User: The target is the Dodecin domain-containing protein from Echinostoma caproni.

Target sequence: MSSVPGCRIQWDVTVEGIKSRTDVLIDKARSVYDSIAALTNPSWDEVARKLALFEADYGTERNAIDFTQHVSPDKELRQASCNAARKFSDVEVELE

Starting nanobody, numbered sequentially along the chain: QVQLVETGGGLVQAGGSLRLSCAASGNISRIRIMGWFRQAPGKQRELVAAIVNGRIPAYADSVKGRFTISRDNTKGSVYLQMNSLKPEDTAVYYCAANTGGPFSVEFNYWGRGTQVTVSS

Expert: All structures and binding outcomes here are computed predictions, not laboratory measurements.

User: The first variant makes Y59→D and P102→R in the binder. Y59 forms backbone hydrogen bonds with target P42 and W44, while P102 touches target E92 and hydrogen-bonds through its backbone to target Y33. What happens?

Expert: This is expected to be a much weaker binder, so the starting design remains the baseline. No reliable placement on the target emerges, leaving no contacts to show which substitution is responsible.

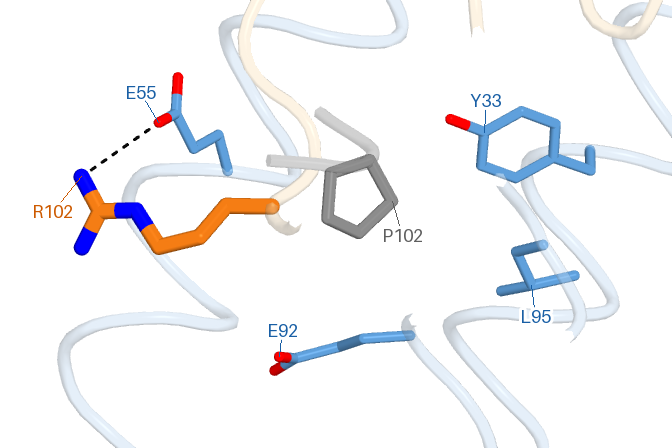
P102→R near target Y33, E55, E92 and L95, with the old side chain gray, the new one orange and target residues blue. In every panel, a dashed line is a polar contact in that particular model; the description keeps to bonds found in a majority of the models.

User: What about N53→S and G54→K in CDR2? N53 hydrogen-bonds to the backbone of target L95 and touches target E96; G54 has no lasting contact.

Expert: The pair is expected to make a stronger binder and becomes the baseline. S53 keeps the hydrogen bond, K54 forms a salt bridge with target E96, and binder P102 gains contact with target Y58. The added charge pairing is a plausible reason, though neither substitution is tested alone.

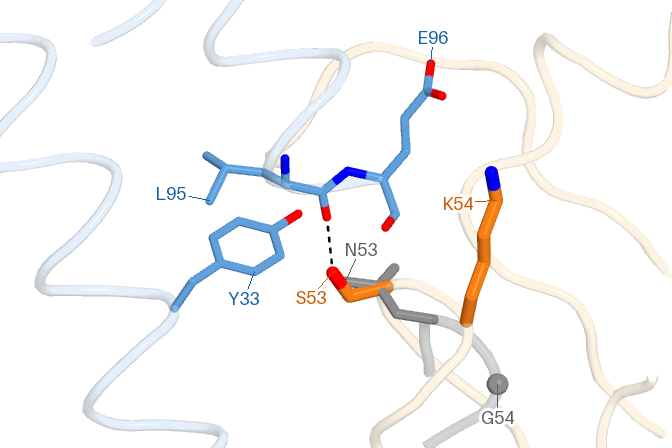
N53→S and G54→K beside target Y33, L95 and E96.

User: Next is A58→G with P102→R. A58 in CDR2 rests against target P42, W44 and V47; P102 in CDR3 meets target Y33, Y58 and E92.

Expert: A far weaker binder is expected, and the baseline stays. The complex cannot be modelled with confidence. Both variants containing P102→R behave this way, which casts suspicion on the arginine, but glycine also removes a methyl group from a hydrophobic patch.

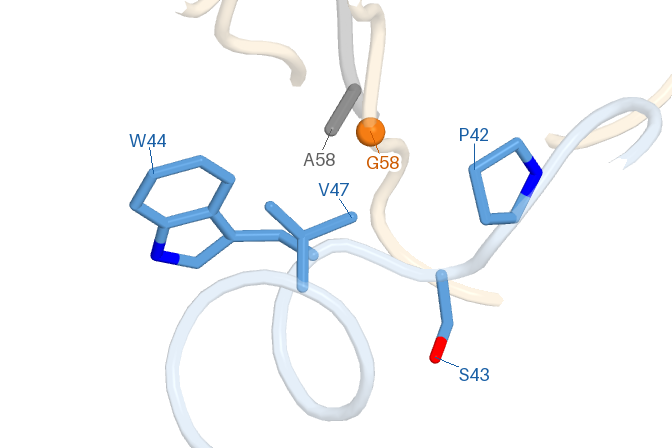
A58→G near target P42, S43, W44 and V47.

User: How do V52→W and S104→H fare? V52 in CDR2 only grazes target Y33, W44 and V47, and S104 in CDR3 just reaches target E55.

Expert: They are expected to give a much weaker binder and are dropped. There is no dependable bound structure to inspect, although the larger rings may crowd the interface.

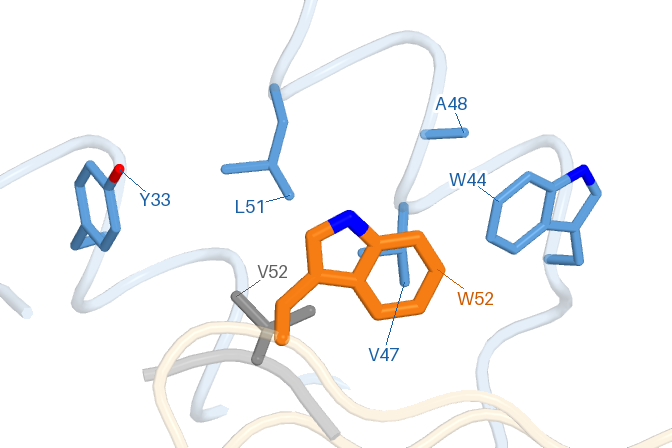
V52→W among target Y33, W44, V47, A48 and L51.

User: And V52→A with Y59→T? That shrinks the same lightly touching valine and replaces the tyrosine whose backbone pairs with target P42 and W44.

Expert: This too is expected to be a far weaker binder, so the baseline holds. Its placement is uncertain. Valine may be about the right size at position 52, but the accompanying substitutions prevent a firm conclusion.

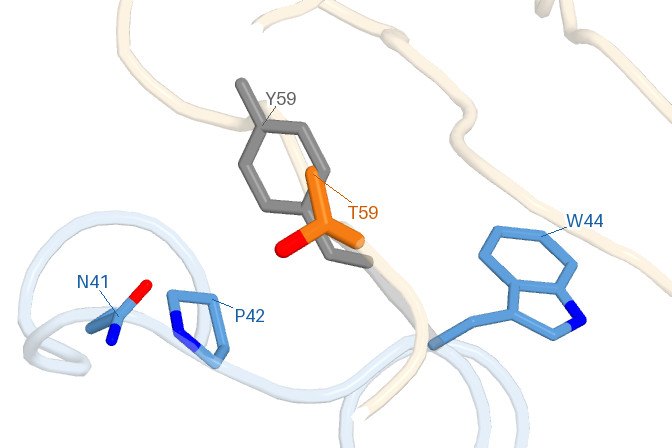
Y59→T near target N41, P42 and W44, with the variant overlaid on the earlier design's pose.

User: Suppose Y59→L comes with V105→K. Y59 makes those backbone bonds, and V105 in CDR3 lies against target A48 and L51.

Expert: The expectation is a weaker binder, and neither is kept. L59 preserves the backbone bonds. K105 touches target W44, A48 and A52 and forms a salt bridge with target E55. Putting a charge into this hydrophobic patch may cost more than the bridge returns, though losing the tyrosine could also matter.

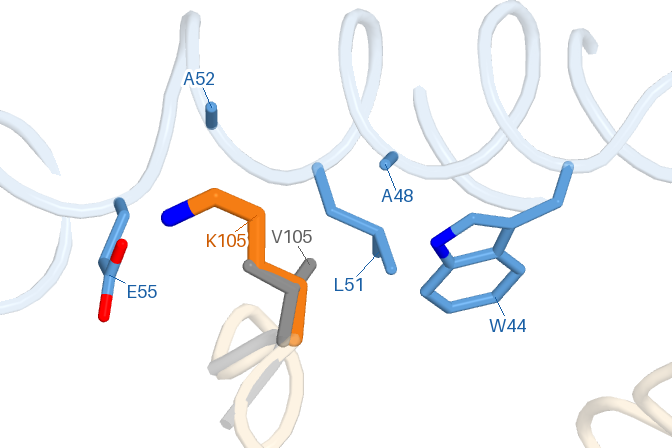
V105→K beside target W44, A48, L51, A52 and E55.

User: What of I33→V and F103→S? I33 in CDR1 brushes target W44 and L51. F103 in CDR3 sits among target A29, V32, Y33, L51, F54, E55 and Y58.

Expert: That variant is expected to be a much weaker binder and is set aside. No trustworthy pose is found. Small, polar serine probably cannot fill the largely hydrophobic pocket between the target's helices, although the effect of I33→V is not separated out.

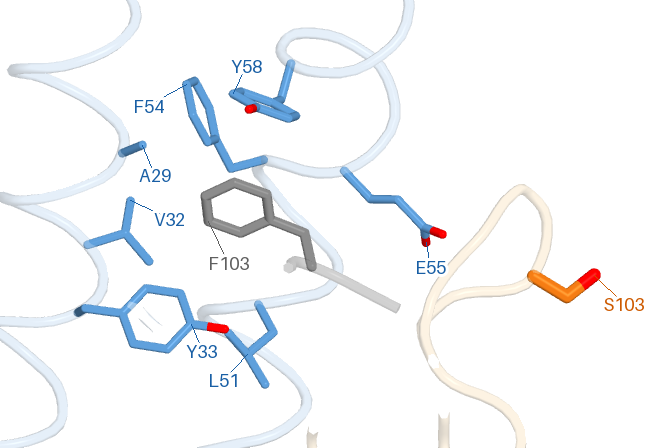
F103→S among target A29, V32, Y33, L51, F54, E55 and Y58, with the variant overlaid on the earlier design's pose.

User: Then I33→N with P57→K? I33 has those faint contacts, and P57 in CDR2 skims target P42.

Expert: A weaker binder is expected, leaving the baseline unchanged. N33 makes no stable contact, and K57 still only skims target P42. Binder V52 settles against target W44, but binder R32, A58 and P102 lose contacts with target Y33, P42 and Y58, respectively. Polar asparagine may suit its hydrophobic surroundings poorly.

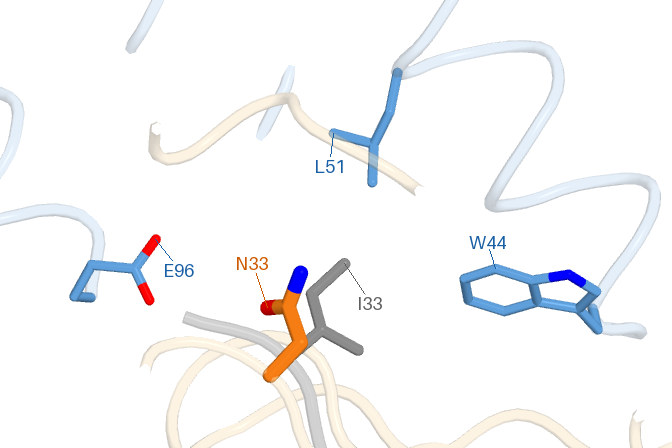
I33→N with target W44, L51 and E96.

User: What follows from R32→P and P102→F? R32 in CDR1 hydrogen-bonds to target Y33, as does the backbone of P102, which also touches target Y58 and E92.

Expert: Together they are expected to yield a weaker binder, so both are discarded. P32 touches target E96, and F102 spreads over target Y33, Y58, E92, L95 and E96. Both hydrogen bonds to target Y33 disappear, and the added packing apparently does not compensate for changes in bonding or loop shape.

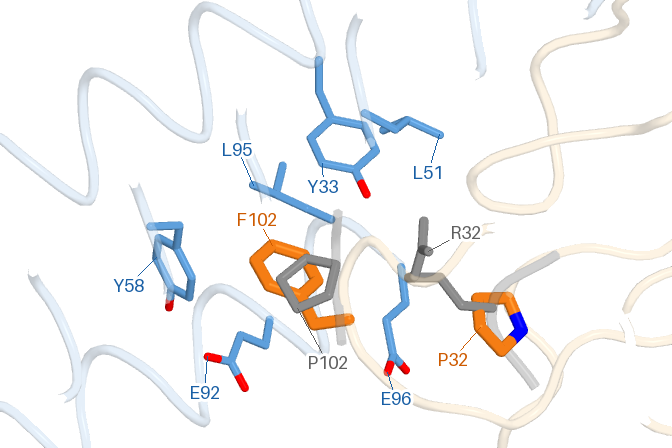
P102→F and R32→P near target Y33, L51, Y58, E92, L95 and E96.

User: How about I28→T and R32→G, both in CDR1? I28 has no persistent target contact, and R32 has that bond to target Y33.

Expert: This variant is expected to be a stronger binder and is the new baseline. G32 only grazes target E96, but binder R30 now forms a salt bridge with that glutamate. Binder V52 gains contact with target Y33 and binder P102 with target L95, while some other packing is lost. Glycine may give the loop room to bring R30 into place, though I28→T could contribute.

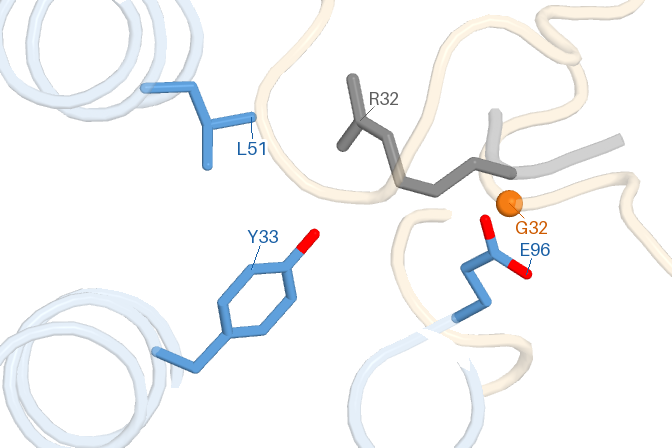
R32→G near target Y33, L51 and E96.

User: Now R30→K with P102→T. R30 pairs with target E96, and P102 lies against target Y33, E92, L95 and E96, with its backbone bonded to that tyrosine.

Expert: These are expected to produce a far weaker binder and are not adopted. K30 has no stable contact. T102 keeps the hydrogen bond and most of the packing but leaves target L95. The lost salt bridge is a likely cause, perhaps alongside the loss of proline's rigidity.

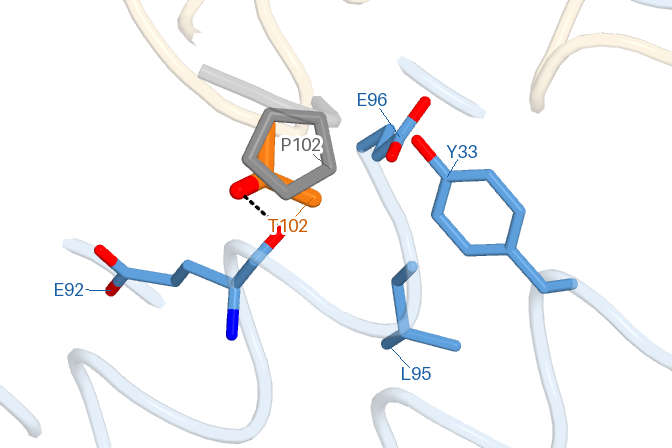
P102→T beside target Y33, E92, L95 and E96.

User: What if S53→F accompanies P102→L? S53 touches target Y33 and bonds to the backbone of target L95; P102 has the contacts just described.

Expert: The result is expected to be a weaker binder, so the baseline stands. F53 contacts target Y33, I36, L51 and L95 but cannot make serine's hydrogen bond. L102 loses target Y33, and binder R30 loses its salt bridge to target E96. Extra hydrophobic contact seems a poor trade for these polar links.

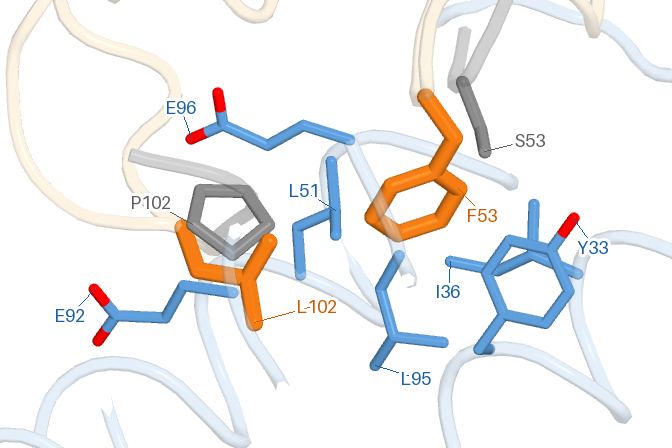
P102→L and S53→F with target Y33, I36, L51, E92, L95 and E96.

User: And N98→T with N108→D? Neither CDR3 asparagine is in regular contact with the target.

Expert: A stronger binder is expected, and both substitutions join the baseline. Neither new residue makes regular contact either. Binder F103 regains target V32, while binder P102 and F103 lose target L95. These contacts do not explain the gain.

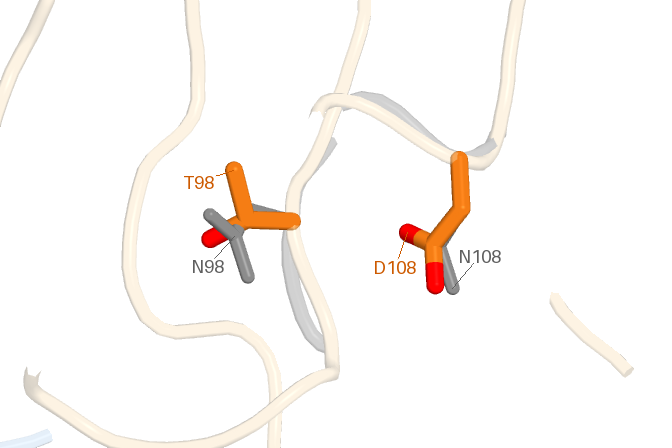
N98→T and N108→D, with no target residue close enough to draw.

User: What do S29→V and R30→K do? In CDR1, S29 just reaches target E96, and R30 now forms salt bridges with target E92 and E96.

Expert: They are expected to make a weaker binder and are left out. V29 has no lasting contact. K30 touches target V93 and bridges only to target E96, while binder K54 loses its hydrogen bond to that glutamate's backbone. Arginine's broad charged group may span the acidic pair better, consistent with both R30→K variants.

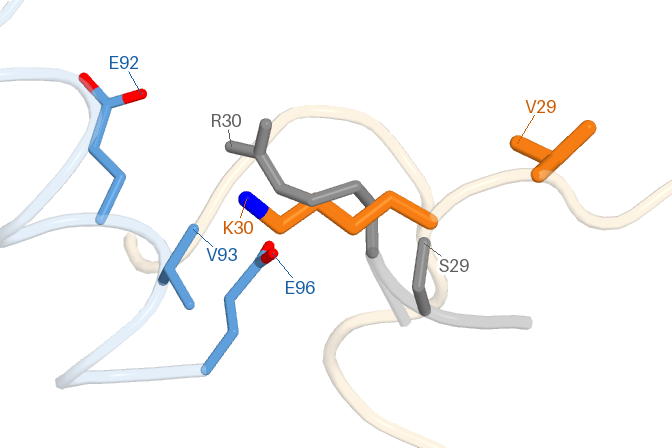
R30→K and S29→V near target E92, V93 and E96.

User: Consider S53→R and V105→L. S53 still meets target Y33 and L95, and V105 rests on target W44, A48 and L51.

Expert: Here a much weaker binder is expected, and the baseline is retained. R53 bonds to the backbones of target E94 and L95, and L105 adds target A52. However, binder R30 loses its bridge to target E92, and binder K54 its bond to target E96. The larger side chains may displace those interactions.

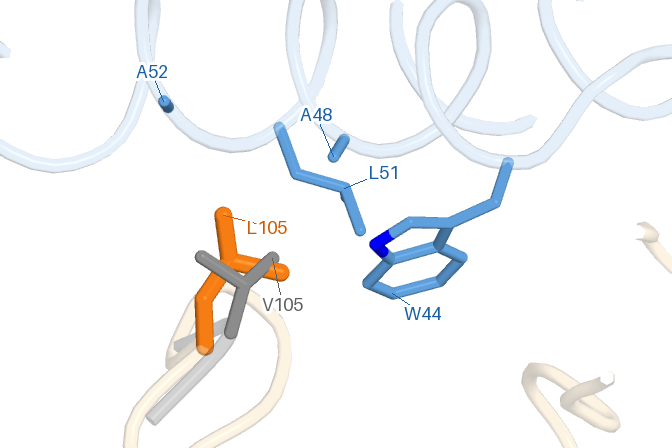
V105→L beside target W44, A48, L51 and A52.

User: How does G32→P with F103→I compare? G32 lightly touches target E96, and F103 fills its pocket between the target's helices.

Expert: It is expected to be a far weaker binder and is not carried forward. P32 rests against target E96. I103 keeps target Y33, F54, E55 and Y58 but loses target A29, V32 and L51. Isoleucine probably underfills the pocket, and proline may constrain CDR1 unfavorably.

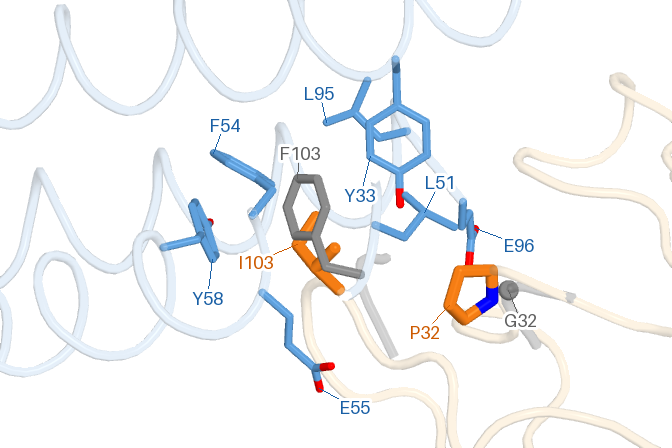
F103→I and G32→P with target Y33, L51, F54, E55, Y58, L95 and E96.

User: What about S53→Y and P102→W? S53 hydrogen-bonds to target L95, while P102 bonds to target Y33 and also touches target E92 and E96.

Expert: The combination is expected to be a much weaker binder, so the baseline remains. Y53 contacts target Y33 and L51, and W102 contacts target A29, Y33, E92 and L95. Both original hydrogen bonds vanish, as does binder R30's bridge to target E96, although binder K54 gains one. Bulky rings again seem to disturb the polar contacts.

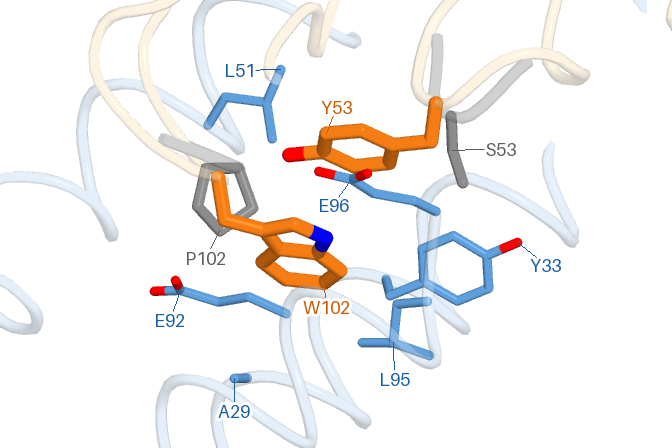
P102→W and S53→Y among target A29, Y33, L51, E92, L95 and E96.

User: And P57→D with G101→R? P57 skims target P42, and G101 in CDR3 grazes target E96.

Expert: A far weaker binder is expected, and neither is retained. D57 still skims target P42. R101 forms a salt bridge with target E55, and binder R55 with target D34, but binder R30 loses its bridge to target E92 and binder S53 its bond to target L95. The new charge pairs may pull the loops out of a better arrangement.

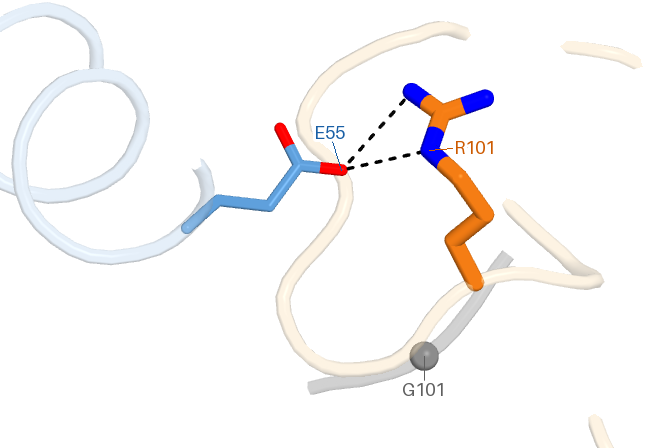
G101→R near target E55, with the old binder overlaid on the new pose.

User: Which design is best overall?

Expert: The design carrying I28→T, R32→G, N53→S, G54→K, N98→T and N108→D is expected to be a much stronger binder than the start, and its interface is confidently modelled.

Final sequence: QVQLVETGGGLVQAGGSLRLSCAASGNTSRIGIMGWFRQAPGKQRELVAAIVSKRIPAYADSVKGRFTISRDNTKGSVYLQMNSLKPEDTAVYYCAATTGGPFSVEFDYWGRGTQVTVSS

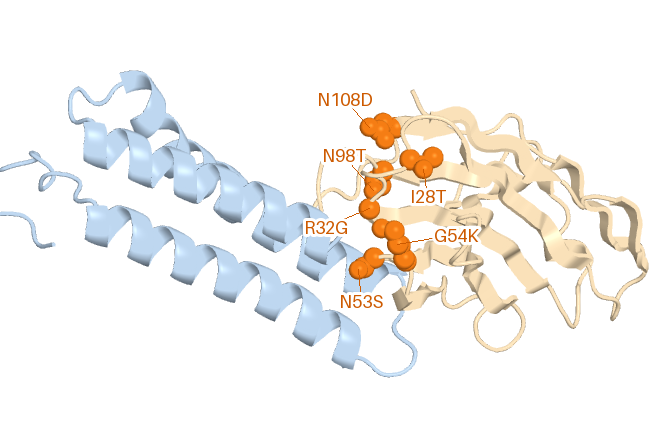
The whole final complex, with the target pale blue, the binder pale orange and side chains that differ from the start as orange spheres.

User: What does this target want from a binder?

Expert: The predictions favor a closely fitted hydrophobic center. Aromatic binder F103 fills the pocket lined by target A29, V32, Y33, L51, F54, E55 and Y58. Binder I33, L47, A50, A58, V105 and F107 gather around target W44, and the backbone of binder Y59 pairs with target P42 and W44.

Along the target's acidic stretch from E92 to E96, they favor binder arginine at 30 for salt bridges, lysine at 54, and a small hydrogen-bonding serine at 53. Glycine at 32, valine at 52 and proline at 102 appear to help the binder's loops fit.

They disfavor shrinking binder F103, replacing P102, putting proline at 32, or adding bulk or charge at 53 and 105. Because the substitutions come in pairs, these single-position preferences are inferences. Extra contacts repeatedly fail to improve predicted binding when they displace the existing hydrogen bonds and salt bridges.